The chemical problem at this site was one of mixed character. The target, a leucine-rich repeat N-terminal plant-type domain-containing protein from cotton (Gossypium), presented aromatic and aliphatic side chains among lysines, asparagines and exposed backbone. An antibody Fv had to cover the greasy parts without leaving buried polar groups unpaired. All structures and binding outcomes here were computed, and none was measured in an assay.

Target sequence: MSLSGFLPPHIGNLSFLTWLNMKNNNFHGPLPAQLANLHRVKYIQLSFNGFYGEIPSWFGSFPKLKYLSLSHNNFTGEIPSNMFEGIPRLQVLYLAKDGLSGKIPMSLFECKELQDIDLAGNKLEGILPKK

Starting Fv: VH: QVQLVQSGAEVKKPGASVKVSCKASGYTFTNYLIHWVRQAPGQGLEWMGTINPNNGNTNYAQKFQGRVSMTRDTSTSTVYMELSSLRYEDTAVYYCARGIIRTYGSIEISPELALDYWGQGTLVTVSS VL: QSVLTQPASVSGSPGQSITISCTGTSSEVALELGVSWYQQHPGKAPKLMIYEDSQRPSGVSSRFSGSKSGNTASLTISGLQAEDEADYYCFSFNHKLGWVFGGGTKLTVL

Predicted starting complex, target first:
Amino acid sequence: MSLSGFLPPHIGNLSFLTWLNMKNNNFHGPLPAQLANLHRVKYIQLSFNGFYGEIPSWFGSFPKLKYLSLSHNNFTGEIPSNMFEGIPRLQVLYLAKDGLSGKIPMSLFECKELQDIDLAGNKLEGILPKK
Amino acid sequence: QVQLVQSGAEVKKPGASVKVSCKASGYTFTNYLIHWVRQAPGQGLEWMGTINPNNGNTNYAQKFQGRVSMTRDTSTSTVYMELSSLRYEDTAVYYCARGIIRTYGSIEISPELALDYWGQGTLVTVSS
Amino acid sequence: QSVLTQPASVSGSPGQSITISCTGTSSEVALELGVSWYQQHPGKAPKLMIYEDSQRPSGVSSRFSGSKSGNTASLTISGLQAEDEADYYCFSFNHKLGWVFGGGTKLTVL
């Protein structure tokens, strides 16, 4: 592991990124708000780390996002109710095996391109959109 | 100038293994993914997998899981692809290629997804 | 078979324009991320011609252009020349399969 501990906020300065993959590392801490600056990002894979805190609402700032995985971390709290309004192109959502609670946001139904969803292993309530 | 130079042609029998090397030069070796791609005679390109040279992490096409192993030696800027339990169908030219994907330690980042520099290819022939 | 479908062959006369398509199949979503295109002459390694759907690397002729609409990417070669006779492959990421090449298209210049 060349990078462990906290995710460096300066990655948010790389506004050209379309691809961010950190699967299977030892990162922890909250996600830095500077990631909201990645306006071109299409692919975010953060699974199998120790990230904690609530899922930030600024994930709704990624209009080109097609793939999001935060599974197998220590996220808690609710999925932000408006998060999916800003990510209409989302095709894959994996939030399994976190500590999430509350209702599945109705805004998730606005993601008309969804193909694959896994929210298992949480304390979520509600109905998943049909494929 | 960026170069990927591969080891020479190999002739192997069914059931054997082959290990192909790919030596990189002209750039910071640990900062870019390396892909392995093969091409059977008269056939198209087939992606086999990737290795992150910084940490050695790999990602293999499902078809090759259990038979392929990719490794690297950072001291020589060299990646290796080993394919085991060879069959006649494994006869192909094997290429290494550099991804535009940059690595920042264990983090893979990229503005786009492409293979910008290719090795010359290594012919592996499986015959009795 | 590849989940990215290309025509097996296309042909054209010198000076004409031709287009090669690359379409994701219904069983897997392809073209989720940027598409790149590779030219391969016989006996040679592939060469990157287009990346991020439509961008040209330095040193690639402006006669090559790319586009993507829906689940289909296209490579267009204008002012066709004999040296363009080669095999052409699209390449993209699929979240279930990983990286995938199209089946390839043989371009013949008549």

Antibody residues are labelled HC (heavy chain) or LC (light chain) and numbered sequentially along each chain; unlabelled residues are the target's. In the starting design, the first lead, HC CDR3 ran along the target from Phe16 to Asn21, while LC loops gathered around Trp19, Lys42 and Tyr43.

The first design carried HC Ile107Phe, which, per the model, probably lowered affinity. In CDR3, the isoleucine had nestled among Leu3, Ile11, Met22 and Phe27. Phenylalanine kept these and also reached Leu7 and Pro8, so the contacts did not explain the loss. Perhaps a flat ring suited this hydrophobic patch less than a branched chain.

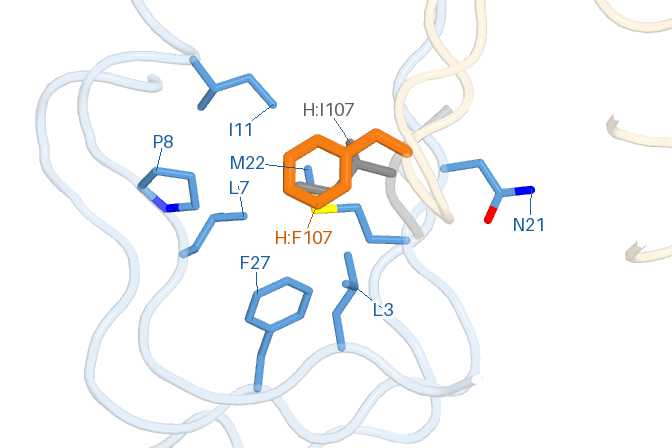
HC Ile107Phe near Leu3, Ile11, Met22 and Phe27, with the old side chain gray, the new one orange and target residues blue. Only one of the repeated predictions is pictured each time, with dashes for its possible hydrogen bonds; the text follows the consensus of the predictions, so the two can differ.

HC Ile107Phe together with HC Ser110Asp was predicted to impair binding. The serine, also in CDR3, had paired its backbone with Thr18 and Trp19. The variant could not be placed reliably, and since the phenylalanine was already unfavorable alone, the aspartate's share remained unclear.

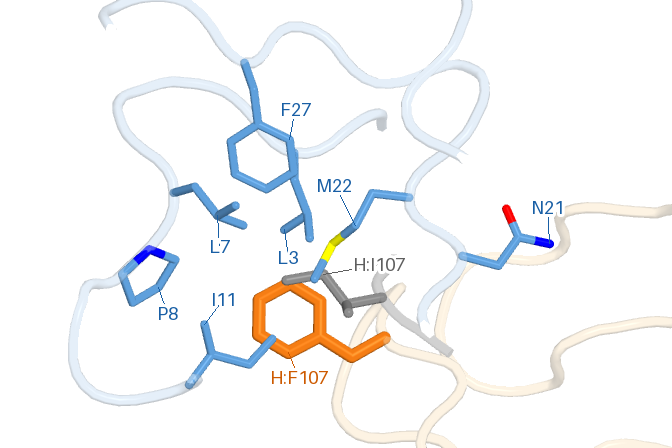
HC Ile107Phe with Leu3, Leu7, Pro8, Ile11, Met22 and Phe27.

Under LC Gly34Glu, computed binding was worse. This CDR1 glycine had only grazed Lys42. A glutamate might have paired with the lysine, but no dependable complex emerged; possibly the loop had no room for a side chain there.

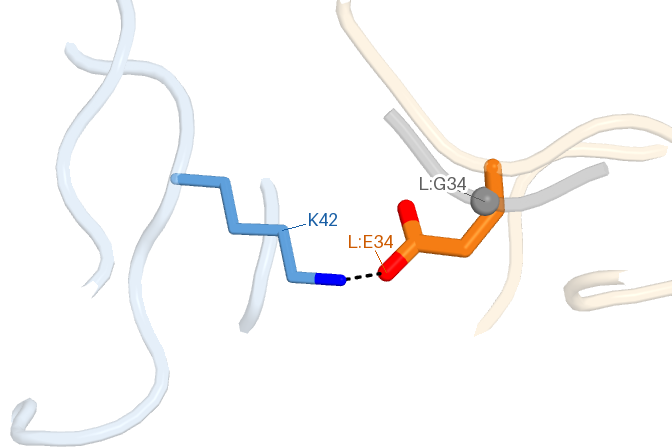
LC Gly34Glu beside Lys42.

Binding was evaluated for HC Ile109Phe with HC Leu113Ser, a CDR3 pair that hurt it in the prediction. Phenylalanine rested against Leu17 as isoleucine had, but serine gave up the leucine's contact with Trp19. HC Ile107 also lost Phe27, LC Leu33 lost Tyr43, and the salt bridge from LC Glu52 to Lys42 disappeared. Uncovering the tryptophan was a plausible cost, though either mutation could have been responsible.

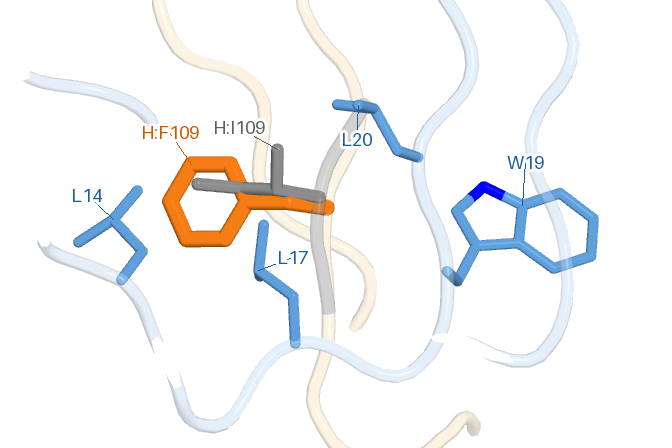
HC Ile109Phe with Leu14, Leu17, Trp19 and Leu20.

My reading of the prediction for LC Leu33Glu with LC Phe93His was that binding weakened greatly. The CDR1 leucine and CDR3 phenylalanine had both leaned on Trp19 and Tyr43, the leucine on Lys42 as well. The variant had no trustworthy placement. Charged and polar groups presumably made a poor cover for those rings.

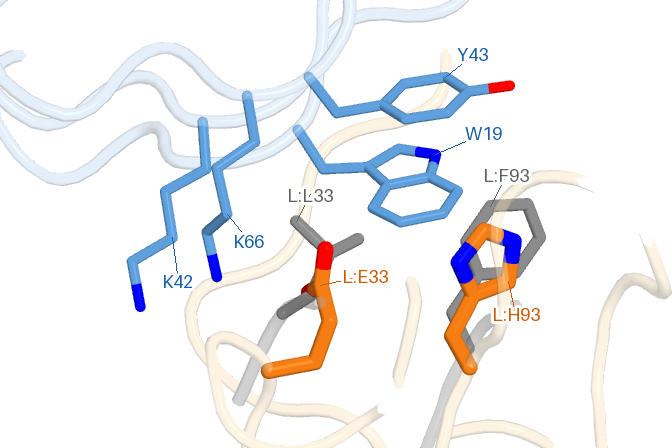
LC Leu33Glu and LC Phe93His with Trp19, Lys42, Tyr43 and Lys66.

Per the model, HC Gly105Tyr with LC Leu31Ser probably reduced affinity. In HC CDR3, tyrosine settled against Leu3, which glycine had merely brushed, while in LC CDR1 serine lost the leucine's faint touch on Lys66. LC Glu32 exchanged its backbone hydrogen bond to Lys66 for a salt bridge, but HC Ser110 lost its pairing with Trp19 and LC Glu52 its bridge to Lys42. The peripheral gains apparently did not repay those losses.

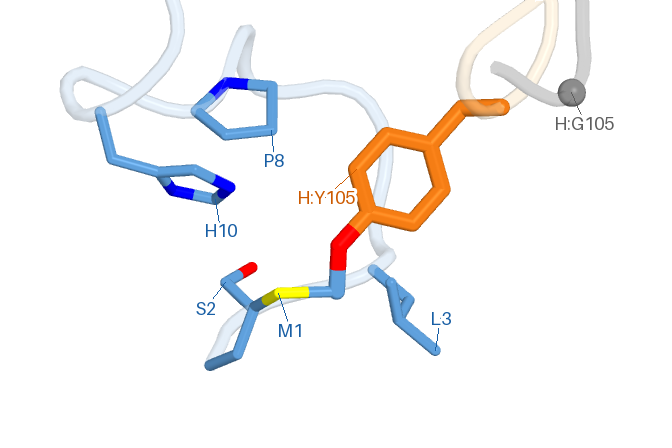
HC Gly105Tyr with Ser2, Leu3, Pro8 and His10.

LC Glu32Lys with LC Phe93Leu was predicted to impair binding severely, and the complex could not be modelled with confidence. The glutamate's backbone had hydrogen-bonded to Lys66, so the mutation put a positive charge near another, while leucine removed a ring from Trp19 and Tyr43. Either could have done the damage.

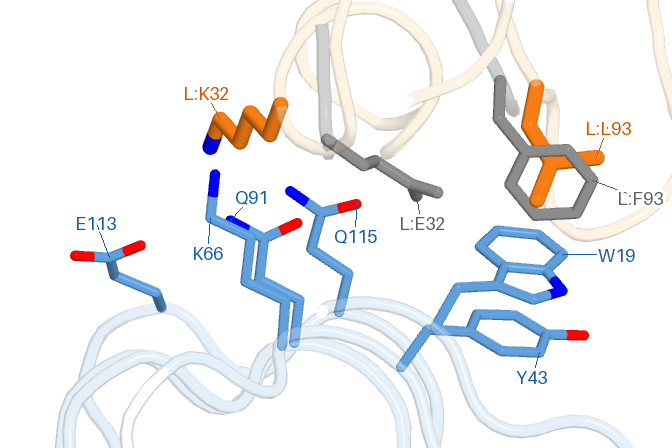
LC Glu32Lys and LC Phe93Leu with Trp19, Tyr43, Lys66 and Gln115.

Under HC Ile100Ser and HC Pro111Glu, both in CDR3, predicted binding was better. Neither isoleucine nor serine at HC 100 held a lasting target contact, and glutamate kept the proline's packing against Phe16 and backbone hydrogen bond to Thr18. The contacts therefore offered no explanation, although the loop may have adopted its bound shape more easily. This design became the current lead, carrying both mutations forward.

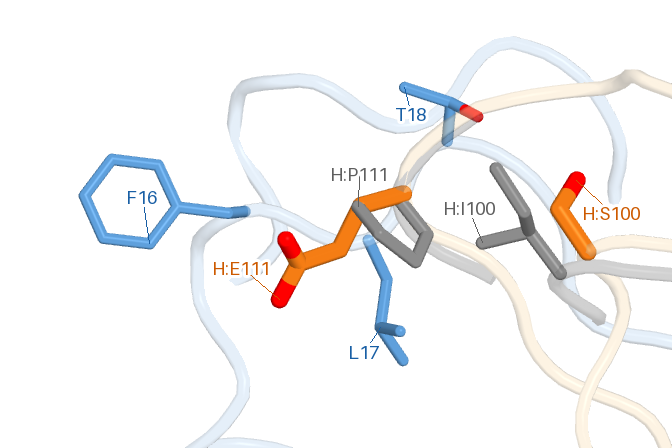
HC Pro111Glu and HC Ile100Ser with Phe16, Leu17 and Thr18.

Binding was next evaluated for HC Ser106Asp with HC Ser110Ile, which hurt predicted affinity. At HC 106, in CDR3, the serine's hydrogen bond to Asn25 gave way to bonds with Ser2 and the Leu3 backbone, though aspartate still lay against Asn25. Isoleucine added packing on Trp19 but lost the backbone-to-backbone pairing with Thr18. HC Ile101 came off Trp19 and HC Ile107 off Phe27, suggesting a shifted loop for which new LC contacts with Gln91 and Gln115 did not compensate.

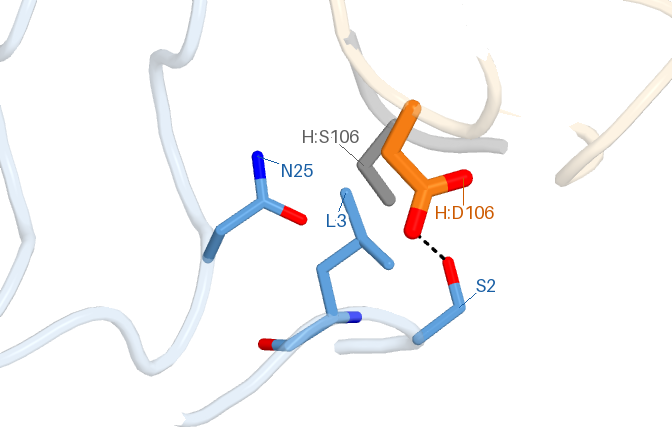
HC Ser106Asp with Ser2, Leu3 and Asn25.

For HC Glu108Phe, my expectation from the model was much weaker binding. The glutamate, midway along CDR3, had held Asn21 through both backbone and side-chain hydrogen bonds. No convincing arrangement was found for the variant. Phenylalanine could not supply the side-chain bond, and its bulk may have disturbed the backbone pairing too.

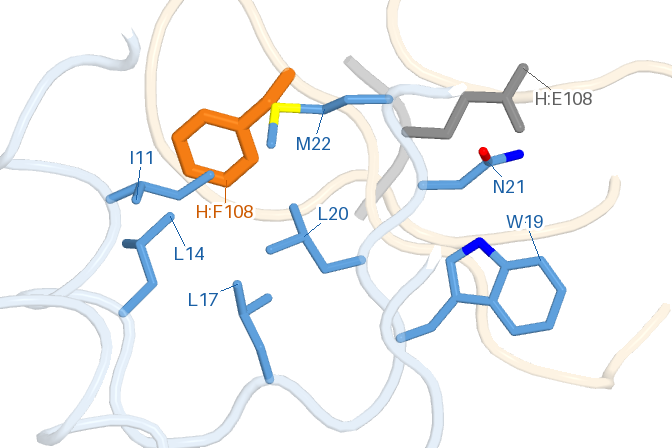
HC Glu108Phe, overlaid on the current lead's pose, with Trp19, Leu20, Asn21 and Met22.

Per the model, HC Ser106Gly probably boosted affinity by a large margin. Glycine bonded to Asn25 through its backbone, replacing the serine's side-chain bond. HC CDR2 also engaged, with HC Asn55 hydrogen-bonding to Asn25 and HC Asn57 to the Asn24 backbone. Removing the side chain likely let the loops settle more closely around these asparagines. This design became the current lead.

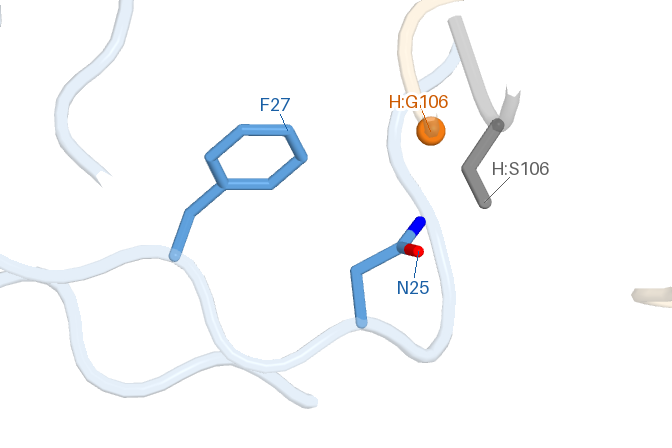
HC Ser106Gly with Asn25 and Phe27.

HC Ser110Phe was predicted to impair binding sharply. The ring lay against Thr18 and Trp19, but the serine's backbone hydrogen bonds to them were gone. HC Glu111 also lost its bond to Thr18, and HC Ile107 its contact with Pro8. The bulk seemed to have pried the paired backbones apart.

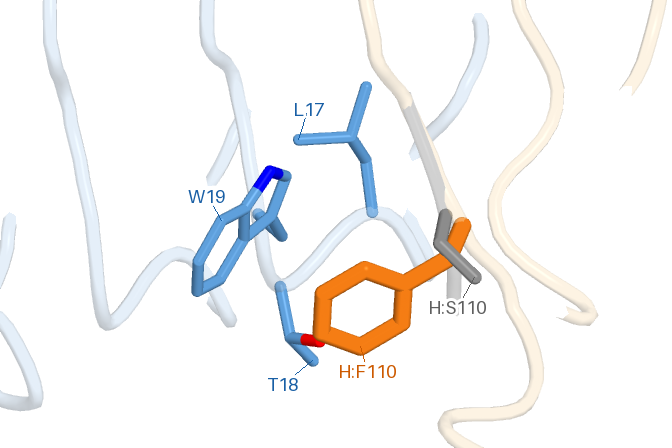
HC Ser110Phe with Leu17, Thr18 and Trp19.

Under HC Ser110Met with LC Ser27Asp, modelled binding was worse. Methionine preserved the backbone bonds and added contact with Trp19, but HC Leu113 lost its own hold on that ring, perhaps through crowding. In LC CDR1, aspartate only skimmed Gln115, as serine had, while LC Glu32 gained contacts with Lys42 and Lys66. Intact backbone pairing was not enough here, though neither mutation could be singled out.

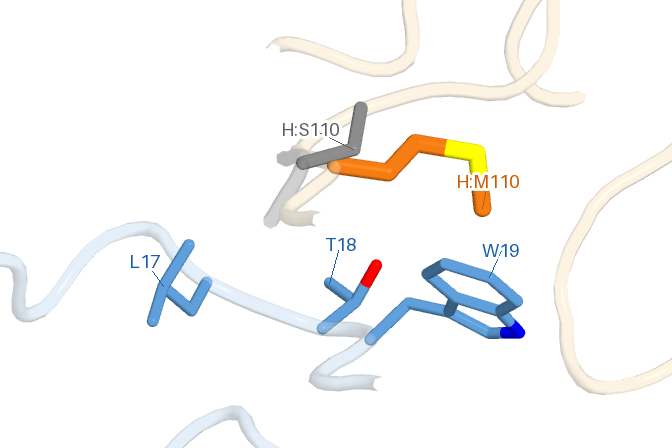
HC Ser110Met with Leu17, Thr18 and Trp19.

Binding was evaluated for LC Leu33Lys with LC Phe93Tyr, which hurt it badly in the prediction. Both new residues still met Trp19 and Tyr43, but lysine lacked the leucine's contact with Lys42, possibly through charge repulsion. HC Ile107 traded Pro8 for Leu3, and the HC CDR2 bonds to Asn24 and Asn25 vanished. Extra polarity over the aromatic patch may have shifted the whole Fv.

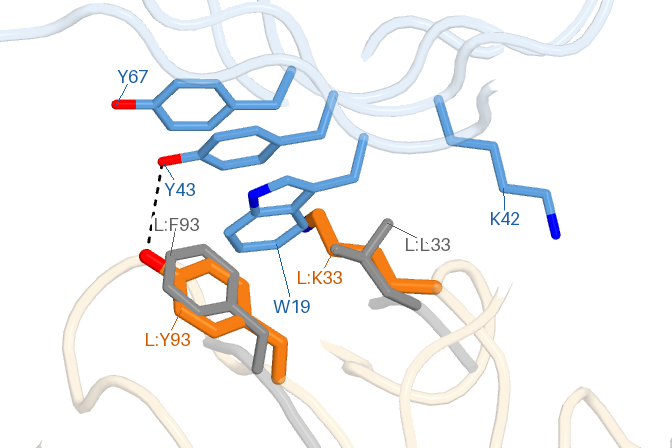
LC Leu33Lys and LC Phe93Tyr with Trp19, Lys42, Tyr43 and Tyr67.

My reading of HC Gly106Ser with LC Glu52Met was a large drop in predicted binding. Serine again bonded to Asn25 through its side chain and pressed against Asn25 and Phe27. In LC CDR2, methionine lost what had become a marginal contact with Lys42. Added packing elsewhere, on Ile11, Gln91 and Lys66, brought no rescue. Given the earlier isolated comparison at HC 106, I suspected mainly the loss of glycine.

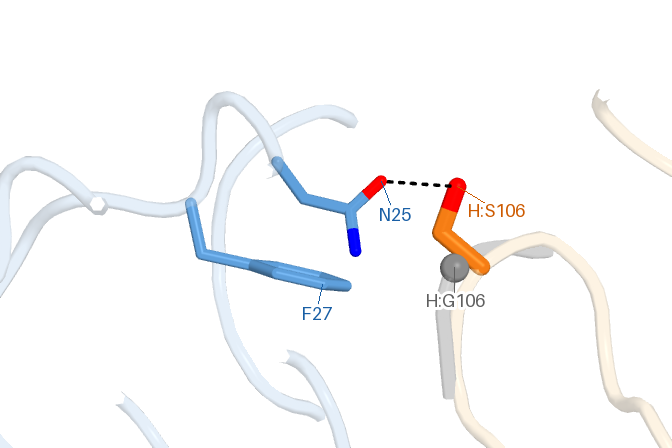
HC Gly106Ser with Asn25 and Phe27.

The best design overall combined HC Ile100Ser, HC Ser106Gly and HC Pro111Glu. It was predicted to bind far better than the start, with a confidently modelled interface.

Final sequence: VH: QVQLVQSGAEVKKPGASVKVSCKASGYTFTNYLIHWVRQAPGQGLEWMGTINPNNGNTNYAQKFQGRVSMTRDTSTSTVYMELSSLRYEDTAVYYCARGSIRTYGGIEISEELALDYWGQGTLVTVSS VL: QSVLTQPASVSGSPGQSITISCTGTSSEVALELGVSWYQQHPGKAPKLMIYEDSQRPSGVSSRFSGSKSGNTASLTISGLQAEDEADYYCFSFNHKLGWVFGGGTKLTVL

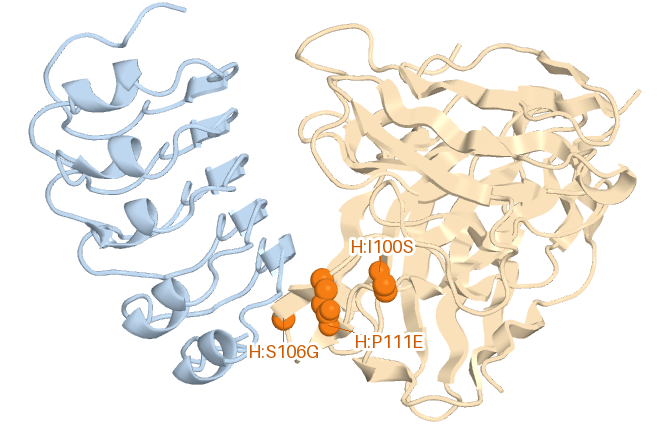
The whole final complex, with the target pale blue, the Fv pale orange and side chains that differ from the start as orange spheres.

For this target, the predictions favored an HC CDR3 that paired its backbone with Thr18, Trp19 and Asn21, using a small serine at HC 110 and a hydrogen-bonding glutamate at HC 108. They favored glycine at HC 106, with HC Asn55 and HC Asn57 reaching Asn25 and Asn24. Branched aliphatic chains suited HC 107, against Pro8, Met22 and Phe27, and HC 109, against Leu17 and Leu20. HC Ser100 and HC Glu111 were supported only as a pair.

Trp19 was best left under a hydrophobic cover of HC Ile101, HC Leu113, LC Leu33, LC Phe93 and LC Trp99, with LC Leu33 and LC Phe93 also covering Tyr43. At the rim, LC Glu32 bonded to Lys66, LC His95 lay against Tyr67 and Val92, and LC Lys96 formed a salt bridge with Asp116. The predictions argued against aromatic rings at HC 107, 108 and 110, against glutamate at LC 34 and, on the evidence of paired mutations, against charge at LC 33 or lysine at LC 32. Extra contacts alone were a poor guide to predicted affinity, especially when they displaced backbone hydrogen bonds.